Side-chain swaps in a nanobody against a HicA family toxin

A tyrosine on a strand is the only aromatic residue at the site examined here, on a bacterial HicA family toxin of a type II toxin-antitoxin system. Around it lie charged residues, glycine- and alanine-rich loops, and parts of helices. Every structure and outcome below comes from computation, and none from experiment.

Target: MGLTLKLREAERLLRRLGWEQAGDAKDLIWLYRAADGRMLLRTRMSKGRGDMKGNVASKFRAQLRLTEAEMREALADRLNDEDYLALLHRKGLA

Starting nanobody: QVQLQESGGGLVEAGGSLRLSCLGSGLTDSINRMGWFRQAPGKEREFVASIRISTGSTNYADSVKGRFTISRDNAKNTVYLQMSSLKPEDTAVYYCAGYRAGFDGVWGQGTQVTVSS

This is the structural model for those sequences.
């Protein structure tokens, strides 16, 4: 996949999709909860400036349970938090 | 620390309406989602509705869709549950819940709602 993703963009994406930052600064953990409060997913992301490259970006996308096509839609702001939850339901993850 | 306090419960006739309130105090800035659950005697607590604070997106249990509305007033740090077309099966203790990332939920004391036929 070769996707390069700026950390600022990744953070904005997580917030737009409804992920929530948790844990202390060293872990930089993000969590996604179902509507009823049940924790469903987590991912780890560095803070600050810089890029995710190569395998790091691919792992990040996979942890969001998105295909490459879905990730492109999300980055283009065509997949909001409601769409994301619906997508997780269709995949049997929510 | 976060404290949640429900109010607005009571006795209402079937078909009636009632508005529950949940006032948050303390470190409420860390709350990312708030919701309502209910528990009828002899039953497990069940999800009713929630609202994601960052986006305003709402979710409802199928049993209350179209009858209940969750909303938020940022100025008063309060979440509401507007209940309409109430049925006897809505009778329960209603609990407000707040969720902080990485922590278990925080719960209020509960407020009784009784719907008479």
């Amino acid at each position: 996949m070769g996707l390069t993703l700026k950390l600022r963009e990744a953070e904005r994406l997580l917030r737009r999709l409804g992920w929530e930052q948790a844990g202390d600064a060293k872990d930089l953990i993000w969590l996604y909860r179902a509507a009823d409060g049940r924790m469903l997913l987590r991912t780890r992301m560095s803070k600050g400036r810089g890029d995710m490259k190569g395998n790091v970006a691919s792992k990040f996308r996979a942890q969001l349970r998105l295909t490459e096509a879905e990730m492109r839609e999300a980055l283009a702001d065509r997949l909001n938090d409601e769409d994301y939850l619906a997508l997780l339901h269709r995949k049997g993850l929510a | 620390q976060v404290q949640l306090q429900e109010s607005g419960g009571g006795l209402v006739e079937a078909g009636g309406s009632l508005r529950l309130s949940c006032l948050g105090s303390g470190l409420t800035d860390s709350i990312n989602r708030m919701g309502w659950f209910r528990q009828a005697p002899g039953k497990e607590r069940e999800f009713v509705a929630s609202i994601r604070i960052s986006t305003g997106s709402t979710n409802y249990a199928d049993s209350v869709k179209g009858r209940f509305t969750i909303s938020r007033d940022n100025a008063k740090n309060t979440v509401y549950l507007q209940m309409s077309s109430l049925k006897p099966e809505d009778t329960a203790v209603y609990y407000c819940a707040g969720y902080r990332a990485g922590f278990d939920g925080v719960w209020g004391q509960g407020t009784q709602v009784t719907v008479s036929s």

Numbering is sequential along each chain and follows no antibody scheme. Swaps are always in the binder, and each variant is compared with the parent, the best design so far. The starting nanobody has no reliable modelled placement on the toxin.

1. The binder with S to I at position 50 and R to S at position 52, both in CDR2, and F to L at position 103 in CDR3 is predicted to underperform the parent. Neither design docks reliably, so the loss cannot be traced to any contact or single swap.

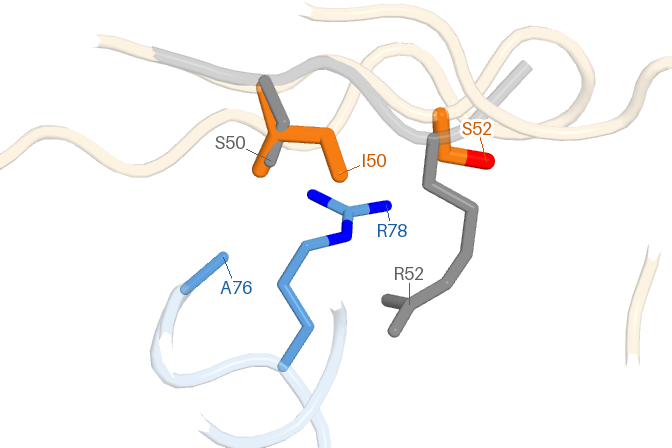
S to I at 50 and R to S at 52 near target A76 and R78, with the old binder laid onto the new pose, old side chains gray, new ones orange and target residues blue. Here and below, any dashes link polar atoms that lie close in one sampled model; only those that persist from model to model count as bonds in the text.

2. With T to E at position 55 in CDR2, predicted affinity falls. A short hydroxyl side chain becomes a longer acid, but without a settled pose the cause stays open.

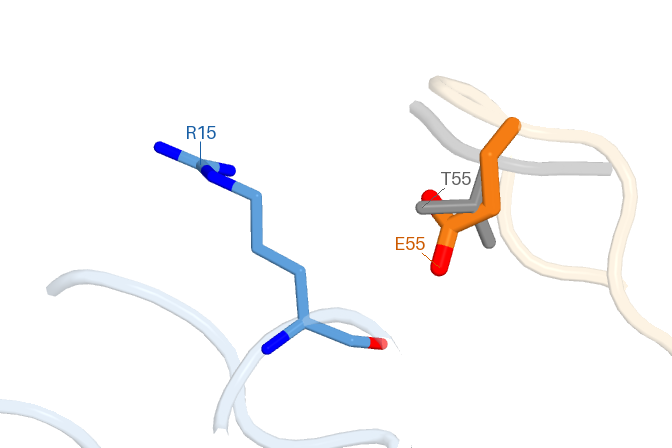
T to E at 55 near target R15, with the old binder laid onto the new pose.

3. F to L at position 103, now alone, gives poorer modelled binding. Leucine keeps the hydrophobic character and gives up the ring, which may matter, although the placement is too uncertain to show how.

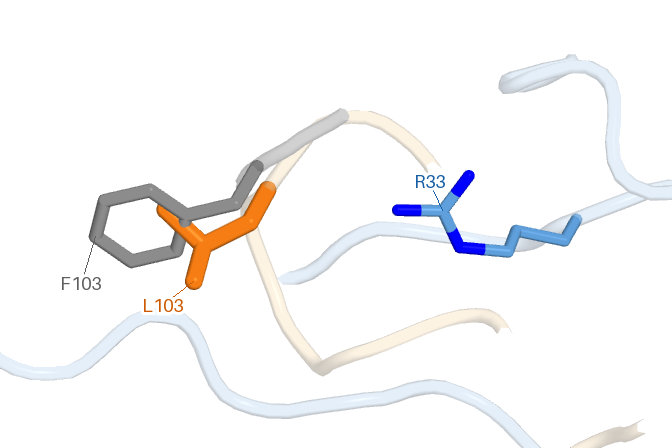
F to L at 103 beside target R33.

4. Y to I at position 99 in CDR3 is predicted to weaken binding. The swap removes both a ring and a hydroxyl, and again no dependable contacts are available to explain the result.

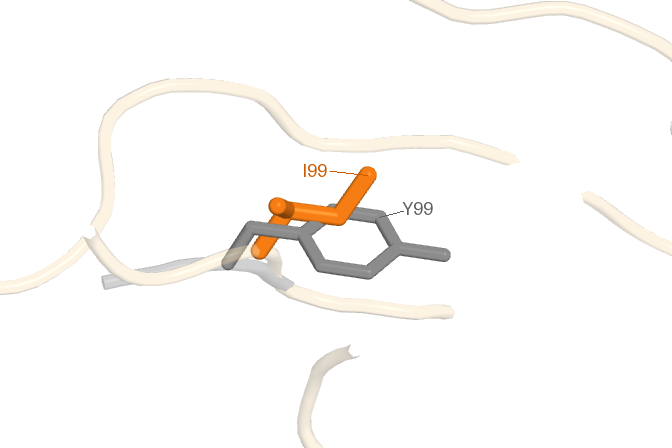
Y to I at 99, with the old binder laid onto the new pose and no target residue close enough to draw.

5. After T to I at position 28 in CDR1, S to I at position 54 in CDR2 and R to V at position 100 in CDR3, the binder is expected to bind more loosely. Making these polar positions hydrophobic together leaves the pose unresolved.

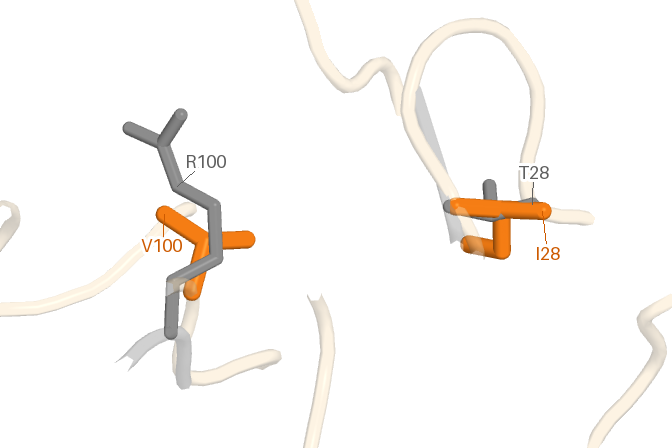
R to V at 100 and T to I at 28, with the old binder laid onto the new pose and no target residue in range.

6. The variant with T to R at position 58 in CDR2 looks like an improvement in the prediction and becomes the parent. The complex now has a defined pose, yet binder R58 makes no consistent contact with the toxin. Its effect may be indirect, perhaps through the shape of the loop.

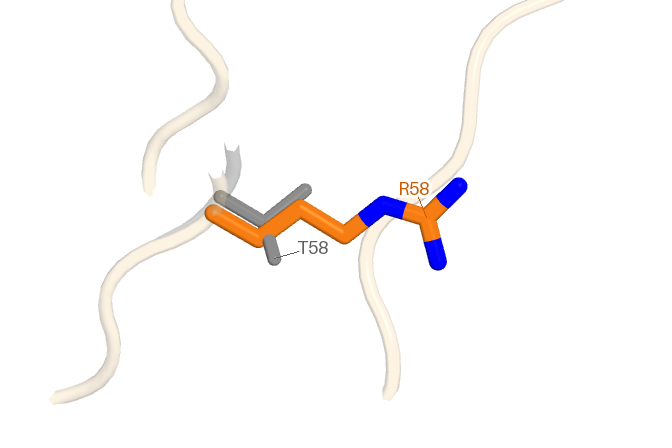
T to R at 58, with no target residue close enough to draw.

7. The binder with R to A at position 33 in CDR1 is predicted to underperform the parent by a wide margin. Binder R33 rests against target A35, and with alanine the pose becomes unreliable. A methyl group is probably too small to fill this space.

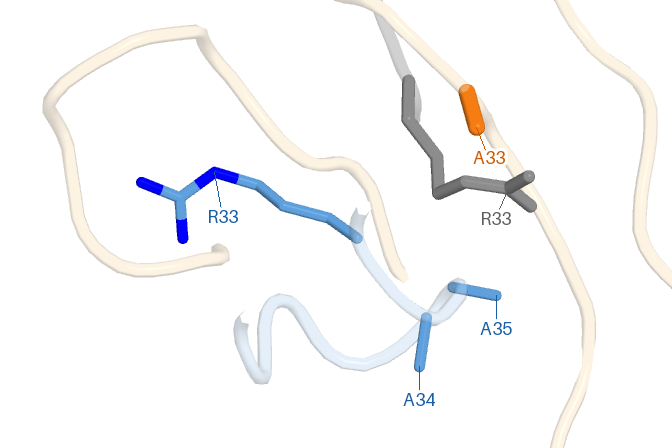
R to A at 33 beside target R33, A34 and A35.

8. With N to D at position 32 in CDR1, R to T at position 33 and Y to E at position 99, predicted affinity falls steeply. In the parent, N32 lies against target E20 and R33 against target A35, while Y99 packs against target R33 and G37 and hydrogen-bonds to the backbone of D36. The variant has no stable placement. Its new acids could be repelled by target E20 and D36, but the swaps cannot be separated here.

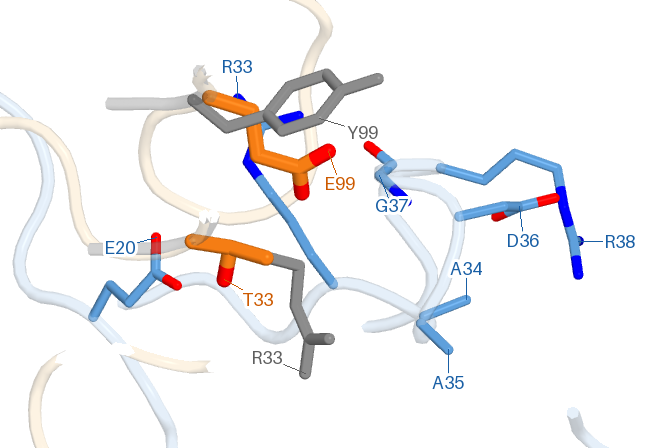
Y to E at 99 and R to T at 33, laid onto the parent's pose near target E20, R33, A35, D36 and G37.

9. R to A at position 33, S to P at position 50 and G to R at position 102 in CDR3 together give much poorer modelled binding. The defined pose disappears. Proline lacks the hydroxyl with which S50 can bond to the backbone of target A35, and arginine adds bulk where G102 only grazes target A22, L31, R33 and M39. However, the alanine swap alone already causes a large loss, so the other swaps cannot be judged.

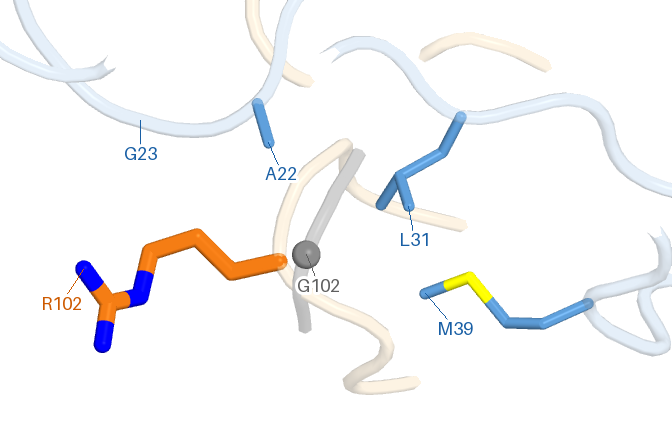
G to R at 102, laid onto the parent's pose near target A22, G23, L31 and M39.

10. R to E at position 52 is predicted to weaken binding greatly. Binder R52 packs against target G18 and forms a salt bridge with target D81. Glutamate would set like charges against each other, which may explain why the variant no longer docks reliably.

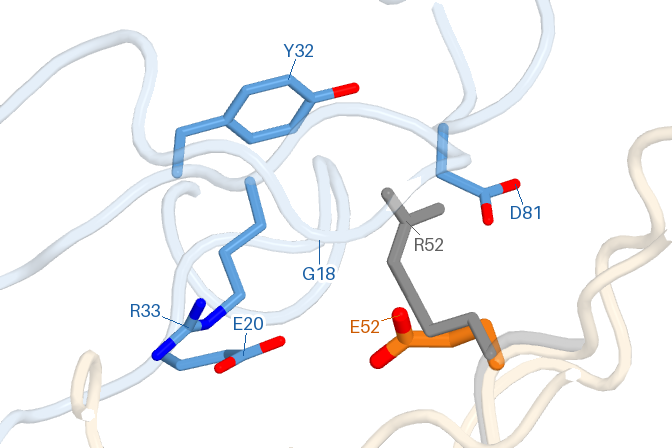
R to E at 52, laid onto the parent's pose near target G18, Y32, R33 and D81.

11. After N to D at position 32 alone, the binder is expected to bind far more loosely. The neutral amide sits against target E20, and the similarly sized acid leaves no trustworthy pose. Charge repulsion is the likely cause, and this swap could by itself account for the loss in variant 8.

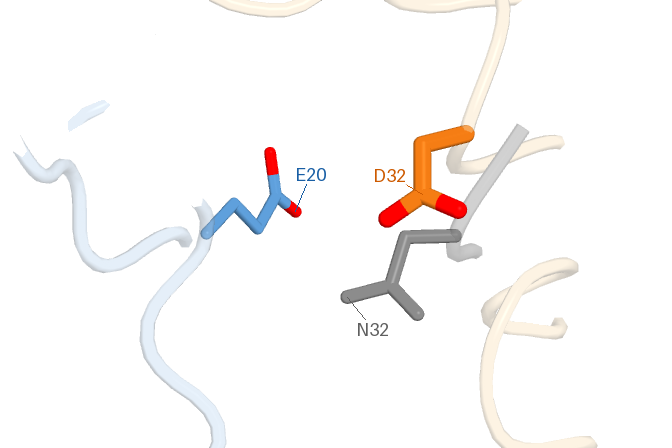
N to D at 32 beside target E20.

12. The variant with S to F at position 50, N to V at position 59 in CDR2 and F to D at position 103 looks like a step backward in the prediction. F50 packs against target A35 but loses the serine's hydrogen bond. V59 gives up the asparagine's contact with A35 and only brushes target E82 and L85. D103 keeps the backbone hydrogen bond to target R33. Elsewhere, binder R33 shifts from target A35 to target R33 and A34, binder F47 leaves target D36, and binder T55 loses its bond to target D81. The losses seem to outweigh the gains, with no single swap identifiable as the cause.

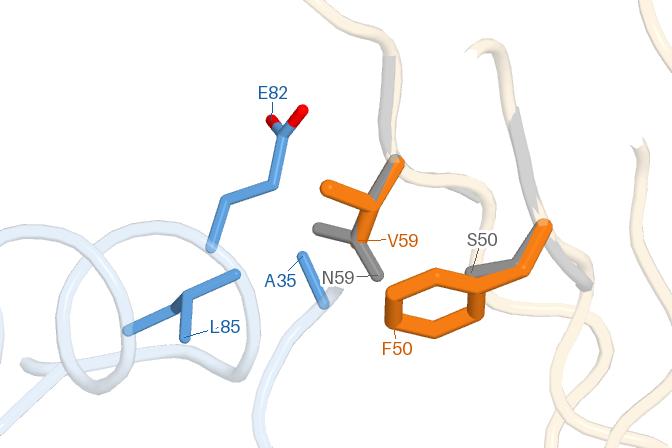
N to V at 59 and S to F at 50 near target A35, E82 and L85, with the old binder laid onto the new pose.

13. The binder with R to L at position 33 is predicted to outbind the parent by a wide margin, and the swap is carried forward. Leucine packs against target R33, whereas the arginine rested on A35. Binder R52 gains packing with target Y32 and a hydrogen bond to the backbone of target R33, and binder S54 bonds to target E20. The salt bridge from R52 to target D81 and the bond from Y99 to target D36 are lost. Given the alanine result, position 33 appears to need bulk, preferably without a positive charge so near a target arginine.

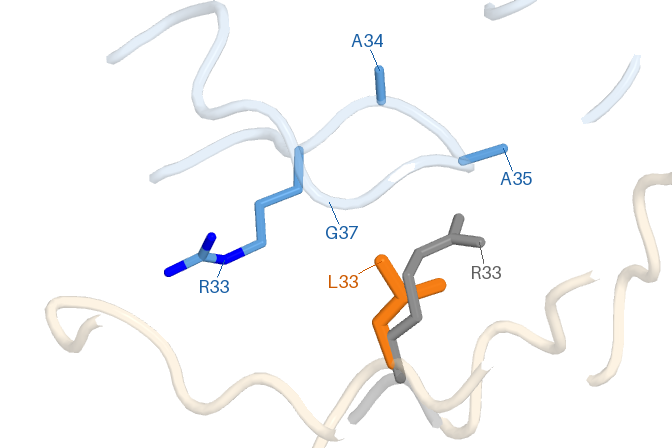
R to L at 33 beside target R33, A34, A35 and G37.

14. With R to P at position 52, predicted affinity falls sharply. In this parent, R52 packs against target G18 and Y32 and hydrogen-bonds to Y32 and to the backbones of G18 and R33. Proline has neither the reach nor the donors, and the pose becomes uncertain. Together with the glutamate result, this suggests that arginine supplies a hydrogen-bond network as well as charge.

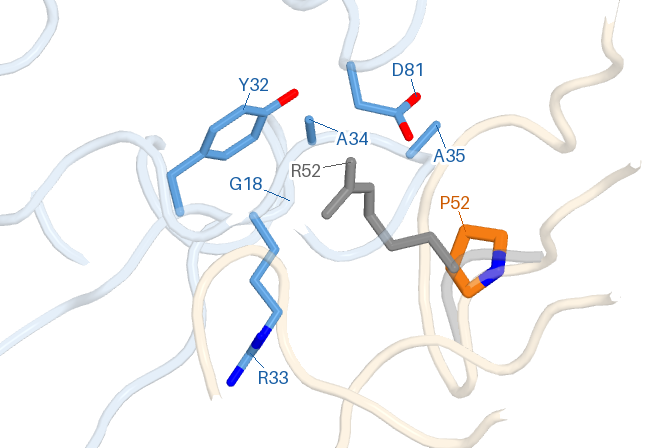
R to P at 52, laid onto the parent's pose near target G18, Y32, R33 and D81.

15. S to K at position 54, S to Y at position 57 in CDR2 and F to Y at position 103 together give poorer modelled binding. K54 loses the serine's bond to target E20 and finds no lasting partner, despite its complementary charge. Y57 packs against target D81 and E82 but drops the serine's hydrogen bond to D81. Y103 retains the backbone bond to target R33, while binder R52 loses hold of target G18. The lost hydrogen bonds are a plausible cause, though no swap is isolated.

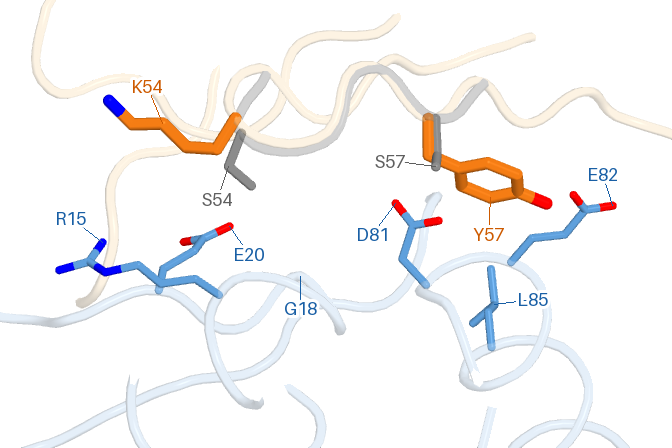
S to Y at 57 and S to K at 54 near target G18, E20, D81 and E82.

16. Y to L at position 99 is predicted to weaken binding greatly. Both residues pack against target R33 and G37, so the contacts do not explain the size of the drop. A flat aromatic ring may suit an arginine and a glycine better than a branched chain, which also fits the isoleucine result.

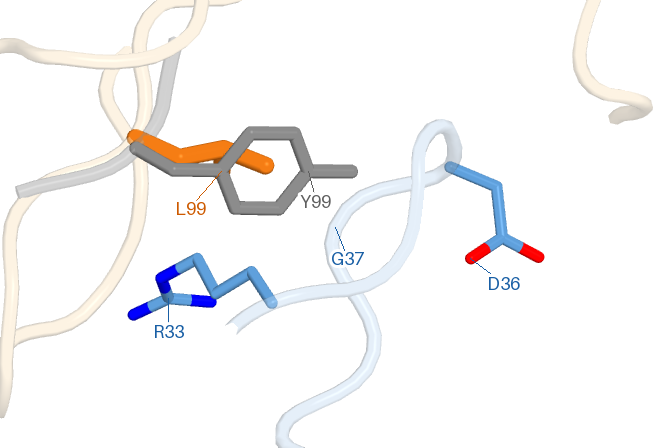
Y to L at 99 beside target R33, D36 and G37.

17. After S to H at position 57, the binder is expected to bind more loosely. Like tyrosine, histidine packs against target D81 and E82 but loses the hydrogen bond to D81. A small hydroxyl appears to fit this carboxylate better than either ring.

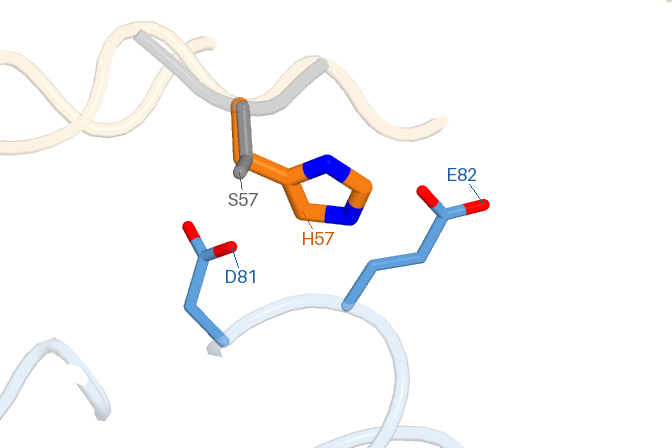
S to H at 57 beside target D81 and E82.

18. The variant with N to W at position 59, Y to W at position 99 and G to K at position 102 looks like an improvement in the prediction, and all its swaps are kept. W59 retains the contact with target A35 and extends to D81, E82 and L85. W99 adds target D36 to the packing against R33 and G37. Where G102 only grazed target L31 and R33, K102 packs against A22 and bonds to it backbone to backbone. Binder R52 regains its salt bridge with target D81, and both R52 and S57 now pack against that aspartate. Binder L33 loses its packing on target R33, R52 its bond to target G18, and S54 its bond to target E20. Broader coverage by the tryptophans may help, but the gain belongs to the set.

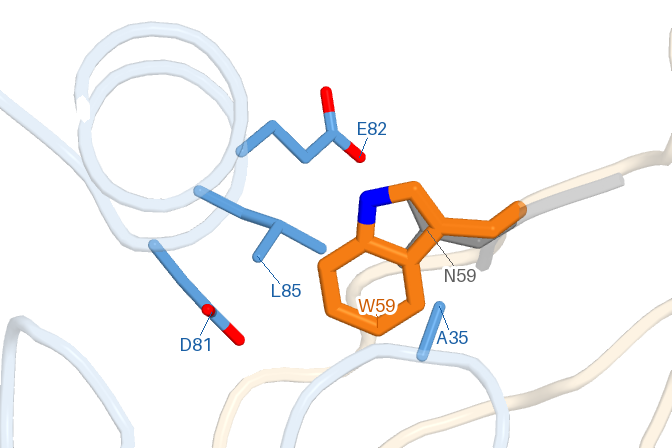
N to W at 59 beside target A35, D81, E82 and L85.

Variant 18 is the best design overall, with a confidently modelled interface and far stronger predicted binding than the start. It carries R to L at position 33, T to R at position 58, N to W at position 59, Y to W at position 99 and G to K at position 102.

Final nanobody: QVQLQESGGGLVEAGGSLRLSCLGSGLTDSINLMGWFRQAPGKEREFVASIRISTGSRWYADSVKGRFTISRDNAKNTVYLQMSSLKPEDTAVYYCAGWRAKFDGVWGQGTQVTVSS

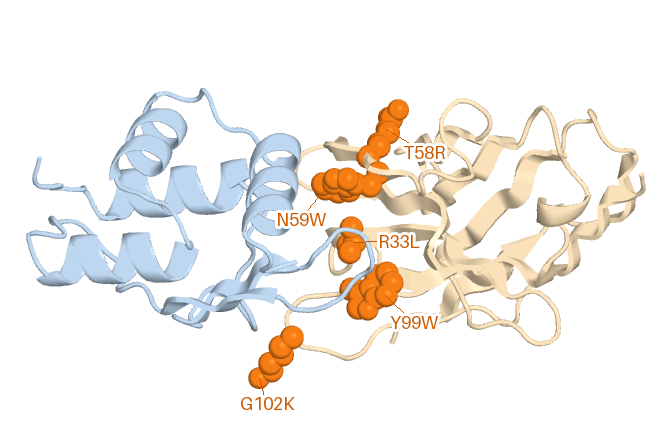
The whole final complex, with the target pale blue, the binder pale orange and side chains that differ from the start as orange spheres.

The predictions favor a binder that grips target D81 with hydrogen-bond donors and covers the stretch from target R33 to G37 with aromatic rings. In CDR2, this means arginine at 52, reaching target Y32, R33 and D81, and small hydroxyl residues at 55 and 57 for D81 and at 50 for the backbone of A35. Position 99 favors an aromatic side chain. Tryptophan at 59 and lysine at 102 fit well, although they are supported only in combination. Framework F37 and F47 lie against target D36, and binder residues 101 to 103 use their backbone to bond with target E20, A22 and R33. Leucine is preferred at 33, a neutral amide at 32 and phenylalanine at 103, while arginine at 58 helps without a steady contact. The models argue against acids at 32, 52 and 55, proline at 52, alanine at 33, rings at 57 and branched aliphatic residues at 99.